# A nanobody against a BrnT family toxin

The target is a BrnT family toxin from Acetobacteraceae, and the binder is a nanobody of 122 residues. Every structure and binding outcome described here is computed, not measured.

Target sequence: MFDWDDAKSDRCFAERGFDFAYAARLFLGDVLERVDDRHDYGETRIQAAGQIDGRPFMVVYTQRDDVTWIISARFMHQKEWNRWQE

Starting nanobody sequence: QVQLVESGGGSVQAGGSLRLSCAASGSGFSILISGWYRQAPGKQRELVAAITSTGGTSYADFVKGRFTISRDNAKNTVYLQMNSLKPEDTAVYYCKAVVRFRSNPLERYDYWGQGTQVTVSS

Backbone model:
Amino acid sequence: MFDWDDAKSDRCFAERGFDFAYAARLFLGDVLERVDDRHDYGETRIQAAGQIDGRPFMVVYTQRDDVTWIISARFMHQKEWNRWQE
Amino acid sequence: QVQLVESGGGSVQAGGSLRLSCAASGSGFSILISGWYRQAPGKQRELVAAITSTGGTSYADFVKGRFTISRDNAKNTVYLQMNSLKPEDTAVYYCKAVVRFRSNPLERYDYWGQGTQVTVSS
């Protein structure tokens, strides 16, 4: 199941124009995934890259049992998206 | 392992309503996210609405408040209530589900239904 912090989702909507329910649509399509090892988060975080309505998005999540916990979501720049597909 | 069956399509006059159902059958799975898509002749399949396992919903811009996606987890069924139908809504409607199996909980699997025709006459 998906879940997230409602306050973070609301902030994403206010700042970026979409909420996490919209961003979850990423997982309806093809997704490229990498472990996010930029920091020691105390849990495994996954970067998921894909498209929603033809626009590239990045969703960071952590998996705990059967819950996919969405941590953050943003648009990807085209050059970044191109590098993920190399 | 999982089969999706759409129902509820048919013909209706403009301004009318239809309710589509997508029943998922199989064992040992849970649905992460479902979506309704549509495809008109000569056009690409496009997302209409999506719903997550926890009830988060999202709609394509062309829906403009006319359609509502919902789910019944006990029946593994997703619904699309379509109101104020227009001739341009004429299409085959497909449901999609992204699932996980208990036997392989780290993987996601996609399933599509066979589609149900919706025809809206002016």

Residues are numbered sequentially along each chain, not by an antibody convention.

The starting design sits across a target strand bearing Met1 and Phe2 and a helical patch formed by Ala24, Arg25, Phe27 and Leu28. From the binder's CDR1 loop, Leu32 rests on Met1 and Phe2, while Ile33 reaches Phe2, Ala24 and Leu28. In CDR2, Ser53 and Thr54 hydrogen-bond to the Phe2 backbone, and Ser58 to Arg25. Framework Leu47 lies against Arg25 and Leu28. From CDR3, Lys96 and Val98 meet Leu28, Arg100 hydrogen-bonds to Gln63 and Thr68, and Arg108 engages Phe27, Glu33 and Tyr61.

Each candidate carries one or two swaps in the binder and is compared with the parent sequence, the best design up to that point.

## 1. Serine 53 to tyrosine, arginine 108 to lysine

Bearing these swaps, the binder is predicted to bind much less strongly, and the parent sequence stays.

In the parent, Ser53 touches the target's Met1 and bonds to its Phe2 backbone. Arg108 lies on Phe27, forms a salt bridge with Glu33 and hydrogen-bonds to Tyr61. The candidate has no reliable pose. Tyrosine may be too large beside the strand, and lysine keeps the charge but lacks arginine's flat, multiply bonding tip. Either could be responsible.

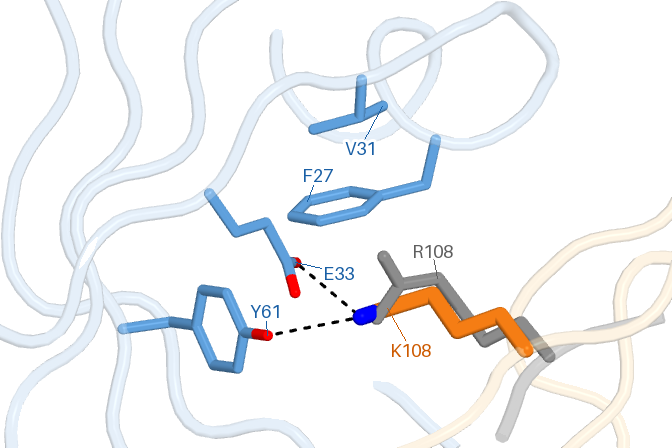
Arginine 108 to lysine beside target Phe27, Val31, Glu33 and Tyr61, with the old side chain gray, the new one orange and target residues blue. The close-ups each come from a single predicted structure, whose polar contacts are dashed; the discussion ignores those that don't recur across predictions.

## 2. Arginine 100 to glutamine

This variant is predicted to enhance affinity, and it becomes the parent sequence.

Like arginine, Gln100 hydrogen-bonds to the target's Gln63 and Thr68, and it also reaches the Met1 backbone. A shorter, neutral amide that both donates and accepts hydrogen bonds plausibly suits this uncharged polar spot. The interface also shifts: binder Thr54 settles against Phe2 and Trp4, and Pro105 against Asp65, while Ile33 and Leu47 give up some packing.

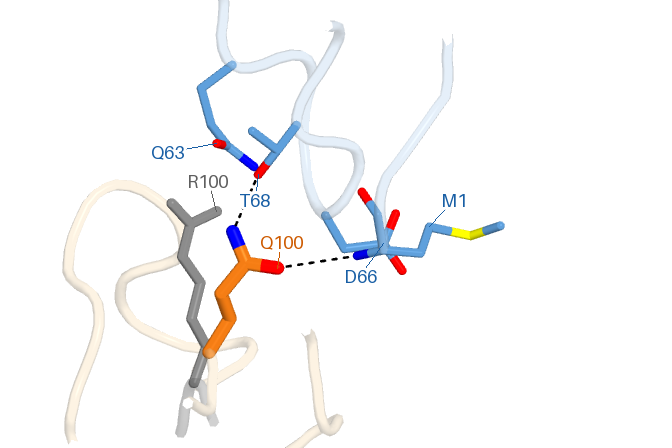
Arginine 100 to glutamine, with target Met1, Gln63, Asp66 and Thr68.

## 3. Isoleucine 33 to arginine, leucine 106 to glycine

Once these swaps are introduced, the nanobody is expected to be a far weaker binder. Neither is kept.

The parent's Ile33 lies against the target's Arg25 and Leu28, and Leu106 against Gln63. No dependable complex emerges for the candidate. Arginine would bring a positive charge to a largely nonpolar patch beside Arg25, while glycine removes a side chain and may loosen CDR3.

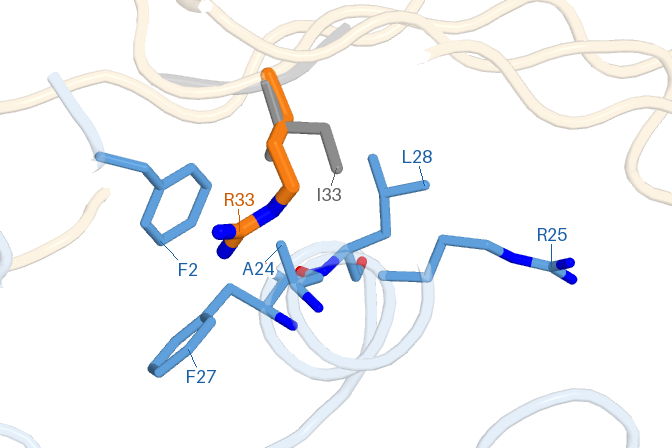
Isoleucine 33 to arginine, laid onto the parent's pose, with target Phe2, Ala24, Arg25, Phe27 and Leu28.

## 4. Alanine 50 to valine, lysine 96 to proline

According to the structural model, this pair greatly decreases binding, so the parent stands.

Ala50 only grazes the target's Leu28, whereas Lys96 hydrogen-bonds to its backbone. The candidate's placement is uncertain. Proline cannot donate that bond and may distort the strand leading into CDR3, though crowding by valine cannot be excluded.

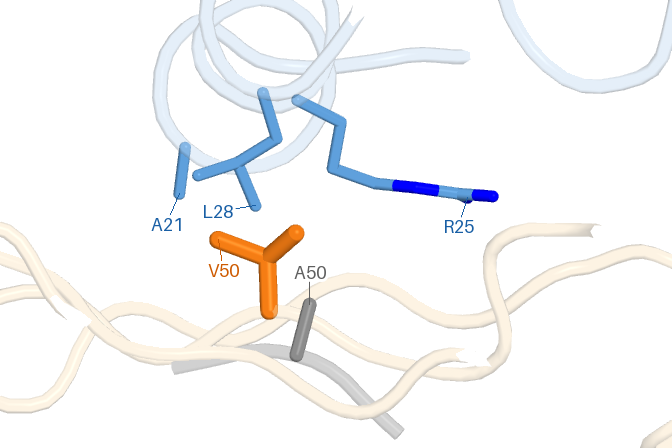
Alanine 50 to valine, with target Ala21, Arg25 and Leu28.

## 5. Leucine 32 to tryptophan, lysine 96 to leucine

The modeled complex suggests that these swaps loosen binding sharply, and they are discarded.

Trp32 keeps leucine's contacts with the target's Met1 and Phe2, extends to Phe27 and hydrogen-bonds to Thr68. Leu96 touches Leu28 but cannot bond to its backbone as lysine does. Binder Ile33 and Leu47 gain packing, yet Gln100 loses its bond to Gln63, Arg108 leaves Phe27, and Thr54 leaves Trp4. The added nonpolar contact apparently fails to repay these losses.

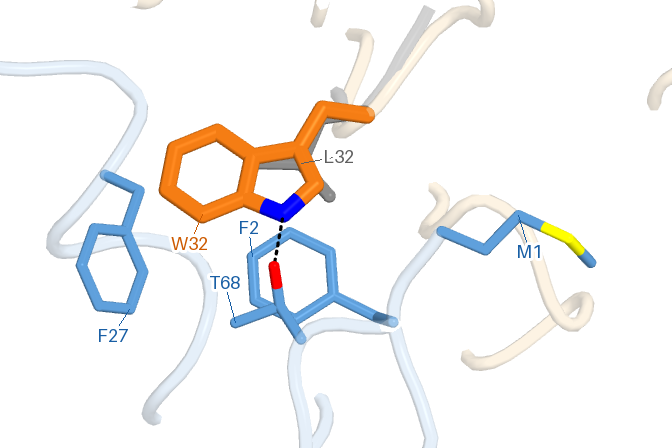
Leucine 32 to tryptophan, with target Met1, Phe2, Phe27 and Thr68.

## 6. Leucine 32 to isoleucine, serine 53 to arginine

This candidate is predicted to fall far short of the parent in binding and is set aside.

Both original residues sit against the start of the target chain, at Met1 and Phe2, and the candidate cannot be placed there with confidence. As in candidate 1, a large residue replaces Ser53, which hints at limited room, although each time a second swap clouds the cause.

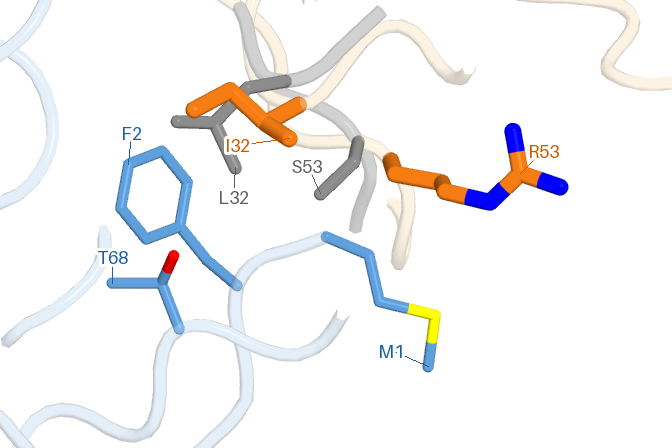
Leucine 32 to isoleucine and serine 53 to arginine, with target Met1, Phe2 and Thr68.

## 7. Serine 34 to threonine, threonine 52 to valine

With these swaps, the binder is predicted to hold the target more strongly. Both pass into the parent sequence.

Thr52 only brushes the target's Phe2, Ala21 and Ala24, whereas Val52 rests against Ala21. Exchanging a hydroxyl for a methyl group preserves the shape and probably suits these nonpolar neighbors. Ser34 skims Leu28, and Thr34 makes no lasting target contact, but an indirect contribution remains possible.

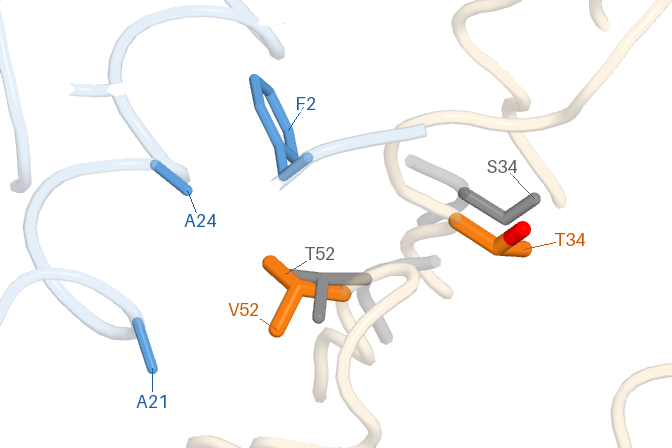
Threonine 52 to valine and serine 34 to threonine, with target Phe2, Ala21 and Ala24.

## 8. Serine 30 to tyrosine, proline 105 to threonine

This variant is predicted to leave affinity about the same, and the parent is retained.

Ser30 scarcely meets the target's Met1, while Tyr30 lies against Asp66 and hydrogen-bonds to it. Thr105 keeps proline's contact with Asp65 and adds a bond to its backbone. Losses may offset these gains: binder Thr54 leaves Trp4, Leu106 leaves Gln63, and Gln100 no longer bonds to Met1.

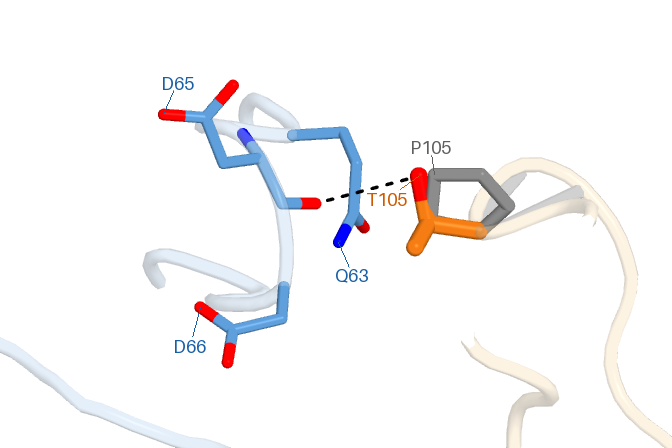
Proline 105 to threonine, with target Gln63, Asp65 and Asp66.

## 9. Threonine 54 to serine, proline 105 to asparagine

Once these swaps are made, the nanobody is expected to be a tighter binder, and it becomes the new parent.

Ser54 trades threonine's packing on the target's Phe2 and Trp4 for a hydrogen bond to the Phe2 backbone. Asn105 bonds to the backbone of Asp65, which proline only touches. Binder Ala50 and Ser58 close on Arg25, although the Gln100 bond to Met1 and the Leu106 contact with Gln63 disappear. Thr105 also bonds to Asp65 in candidate 8 without net benefit, so that bond alone is an unlikely explanation.

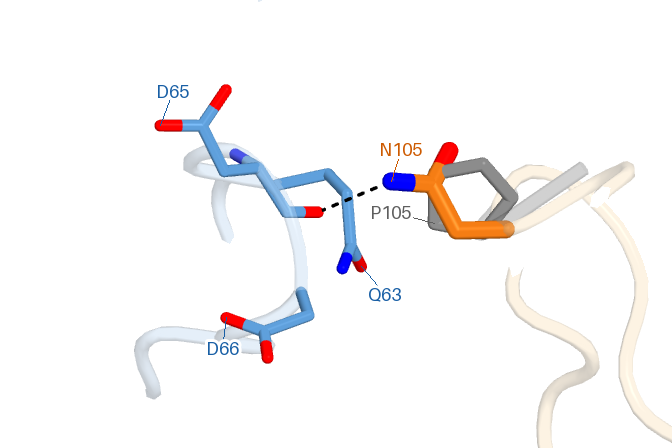
Proline 105 to asparagine, with target Gln63, Asp65 and Asp66.

## 10. Leucine 32 to isoleucine, glutamine 100 to histidine

The structural model has this pair decreasing binding, and neither swap is carried forward.

Ile32 still meets the target's Phe2 but loses Met1. His100 hovers near Gln63, Asp66 and Thr68 without glutamine's hydrogen bond to Gln63, perhaps because a rigid ring aims its polar atoms less freely. Either loss could matter.

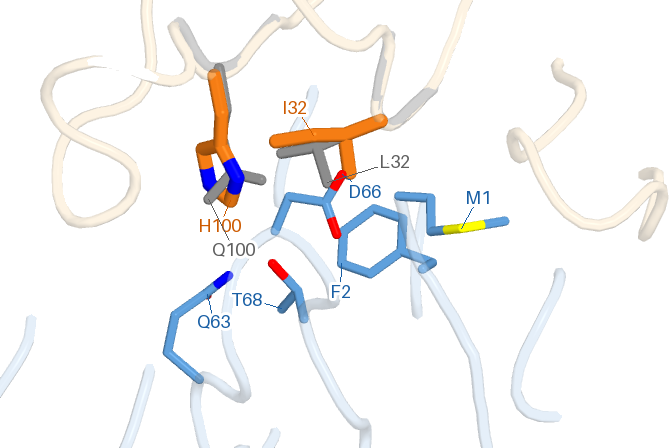
Leucine 32 to isoleucine and glutamine 100 to histidine, with target Met1, Phe2, Gln63, Asp66 and Thr68.

## 11. Isoleucine 33 to asparagine, serine 53 to glycine

Modeling suggests that these swaps loosen binding severely, so the parent is unchanged.

No trustworthy pose is found. In the parent, Ile33 fits among the target's Phe2, Ala24 and Leu28, nonpolar surroundings that probably suit asparagine poorly. Glycine removes the Ser53 side chain beside Met1 and may leave CDR2 too flexible to bond steadily to the Phe2 backbone.

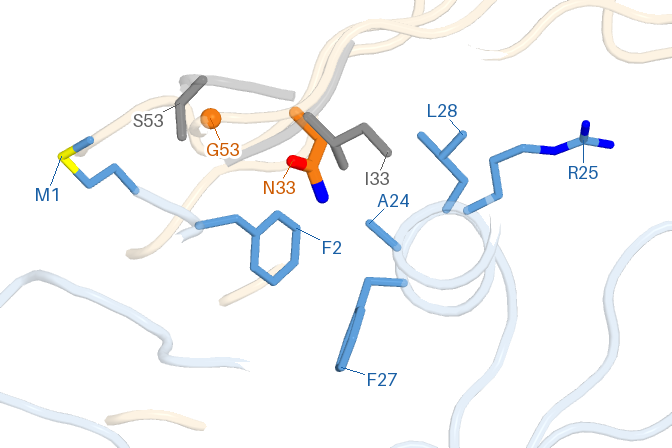
Isoleucine 33 to asparagine and serine 53 to glycine, laid onto the parent's pose, with target Met1, Phe2, Ala24, Arg25, Phe27 and Leu28.

## 12. Serine 30 to leucine, leucine 32 to aspartate

This candidate is predicted to outperform the parent in binding and takes its place.

Leu30 reaches the target's Asp66, where serine only skims Met1. Asp32 keeps contact with Phe2 and replaces leucine's packing on Met1 with a hydrogen bond to its backbone. A short carboxylate seems well placed to accept a bond at this end of the chain, but the two swaps' contributions cannot be separated.

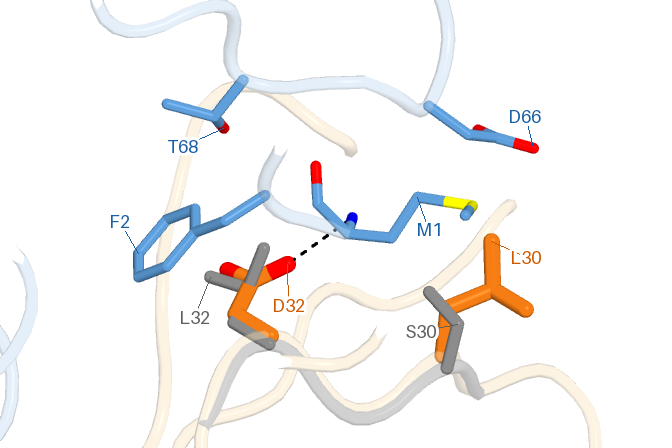
Leucine 32 to aspartate and serine 30 to leucine, with target Met1, Phe2, Asp66 and Thr68.

## 13. Isoleucine 33 to methionine, glutamine 100 to tyrosine

Carrying these swaps, the binder is predicted to bind far less strongly. Both are dropped.

Met33 touches the same target residues as isoleucine: Phe2, Ala24 and Leu28. Tyr100, however, rests on Phe2 and abandons glutamine's bonds to Gln63 and Thr68. Binder Arg108 gains backbone bonds from Phe27 through Gly29, while Leu30, Lys96 and Asn105 lose contacts with Asp66, Leu28 and Asp65, respectively. The pattern suggests that the bulky ring displaces CDR3, without clearing methionine of a role.

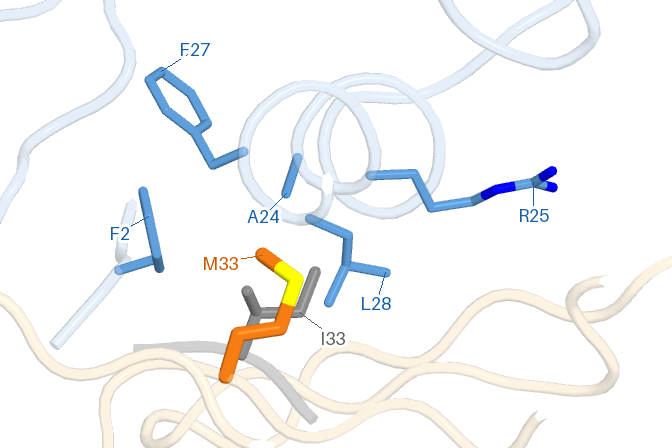
Isoleucine 33 to methionine, with target Phe2, Ala24, Arg25, Phe27 and Leu28.

## 14. Arginine 108 to leucine

This variant is predicted to lower affinity greatly and is not adopted.

Leu108 still lies on the target's Phe27, but the salt bridge to Glu33 and the hydrogen bonds to Tyr61 and Thr68 vanish. Binder Asp32 gains packing on Met1. Because this swap stands alone, it is good evidence that nonpolar contact here cannot replace arginine's polar network.

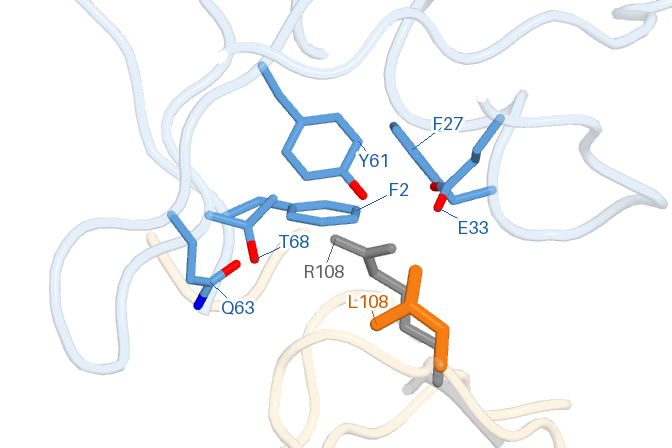
Arginine 108 to leucine, with target Phe2, Phe27, Glu33, Tyr61, Gln63 and Thr68.

## 15. Glycine 35 to tyrosine, arginine 108 to alanine

Once these swaps are in place, the nanobody is expected to be a much weaker binder, and the parent remains.

The candidate finds no well-defined position on the target. Alanine is too short and nonpolar to reproduce arginine's contacts with Phe27, Glu33, Tyr61 and Thr68, a loss consistent with candidate 14. Tyrosine may also crowd the target's Leu28, which Gly35 only just reaches.

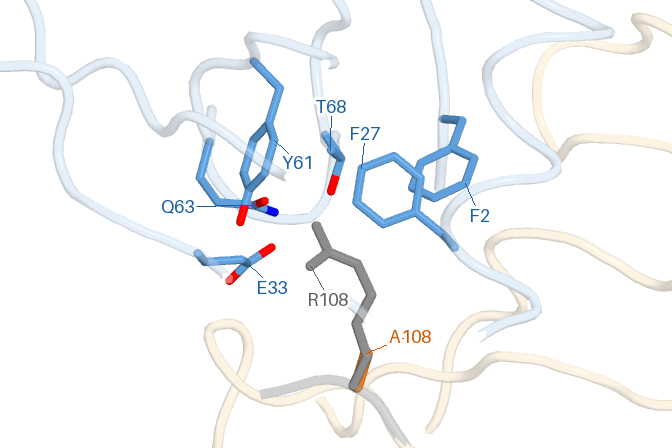
Arginine 108 to alanine, laid onto the parent's pose, with target Phe2, Phe27, Glu33, Tyr61, Gln63 and Thr68.

## 16. Aspartate 32 to glutamate, glycine 56 to serine

By the structural model, this pair decreases binding, and it is not kept.

Glu32 stays on the target's Phe2 but bonds to Thr68 instead of the Met1 backbone, while binder Gln100 loses its own bond to Thr68. The longer acid may be competing with its neighbor. Ser56 touches Trp4, whereas glycine merely grazes Ala21, but it could also strain the CDR2 turn.

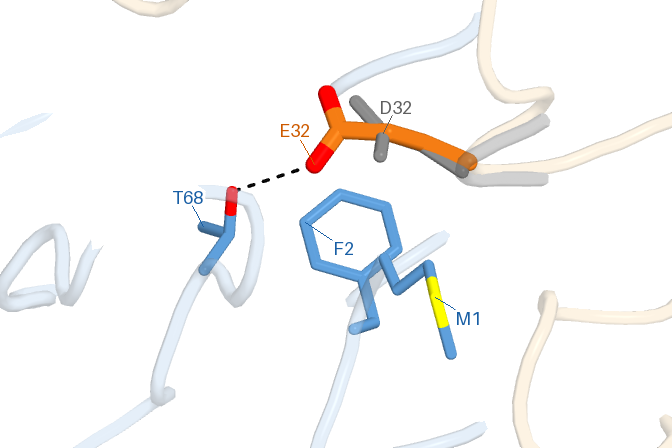
Aspartate 32 to glutamate, with target Met1, Phe2 and Thr68.

## The resulting design

Candidate 12 is the best overall, with a confidently modeled interface and much stronger predicted binding than the starting design. Its new residues are Leu30, Asp32, Thr34, Val52, Ser54, Gln100 and Asn105.

Final nanobody sequence: QVQLVESGGGSVQAGGSLRLSCAASGSGFLIDITGWYRQAPGKQRELVAAIVSSGGTSYADFVKGRFTISRDNAKNTVYLQMNSLKPEDTAVYYCKAVVQFRSNNLERYDYWGQGTQVTVSS

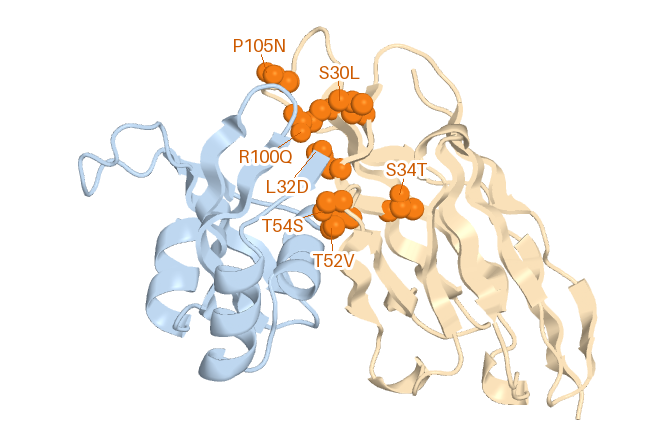
The whole final complex, with the target pale blue, the binder pale orange and side chains that differ from the start as orange spheres.

## What this target wants from a binder

The clearest predicted preferences lie in CDR3, where single swaps test them. They favor arginine at binder position 108, spanning the target's Phe27, Glu33, Tyr61 and Thr68, and glutamine at 100, bonding to Gln63 and Thr68.

The remaining preferences rest on paired swaps or persistent contacts. Around the target's Phe2, Ala24 and Leu28, the predictions favor nonpolar side chains: Ile33, Leu47, Val52 and Val98. For exposed target backbone they favor polar partners: Asp32 for Met1, Ser53 and Ser54 for Phe2, Lys96 for Leu28, and Asn105 for Asp65. At the edges, Ser58 bonds to Arg25 and Leu30 rests on Asp66.

The predictions argue against replacing Arg108 and, less directly, Ile33, Ser53 or Lys96. They also disfavor rings at 100 and tryptophan, isoleucine or glutamate at 32. Added contact does not reliably improve predicted binding when it comes at the cost of existing hydrogen bonds and packing.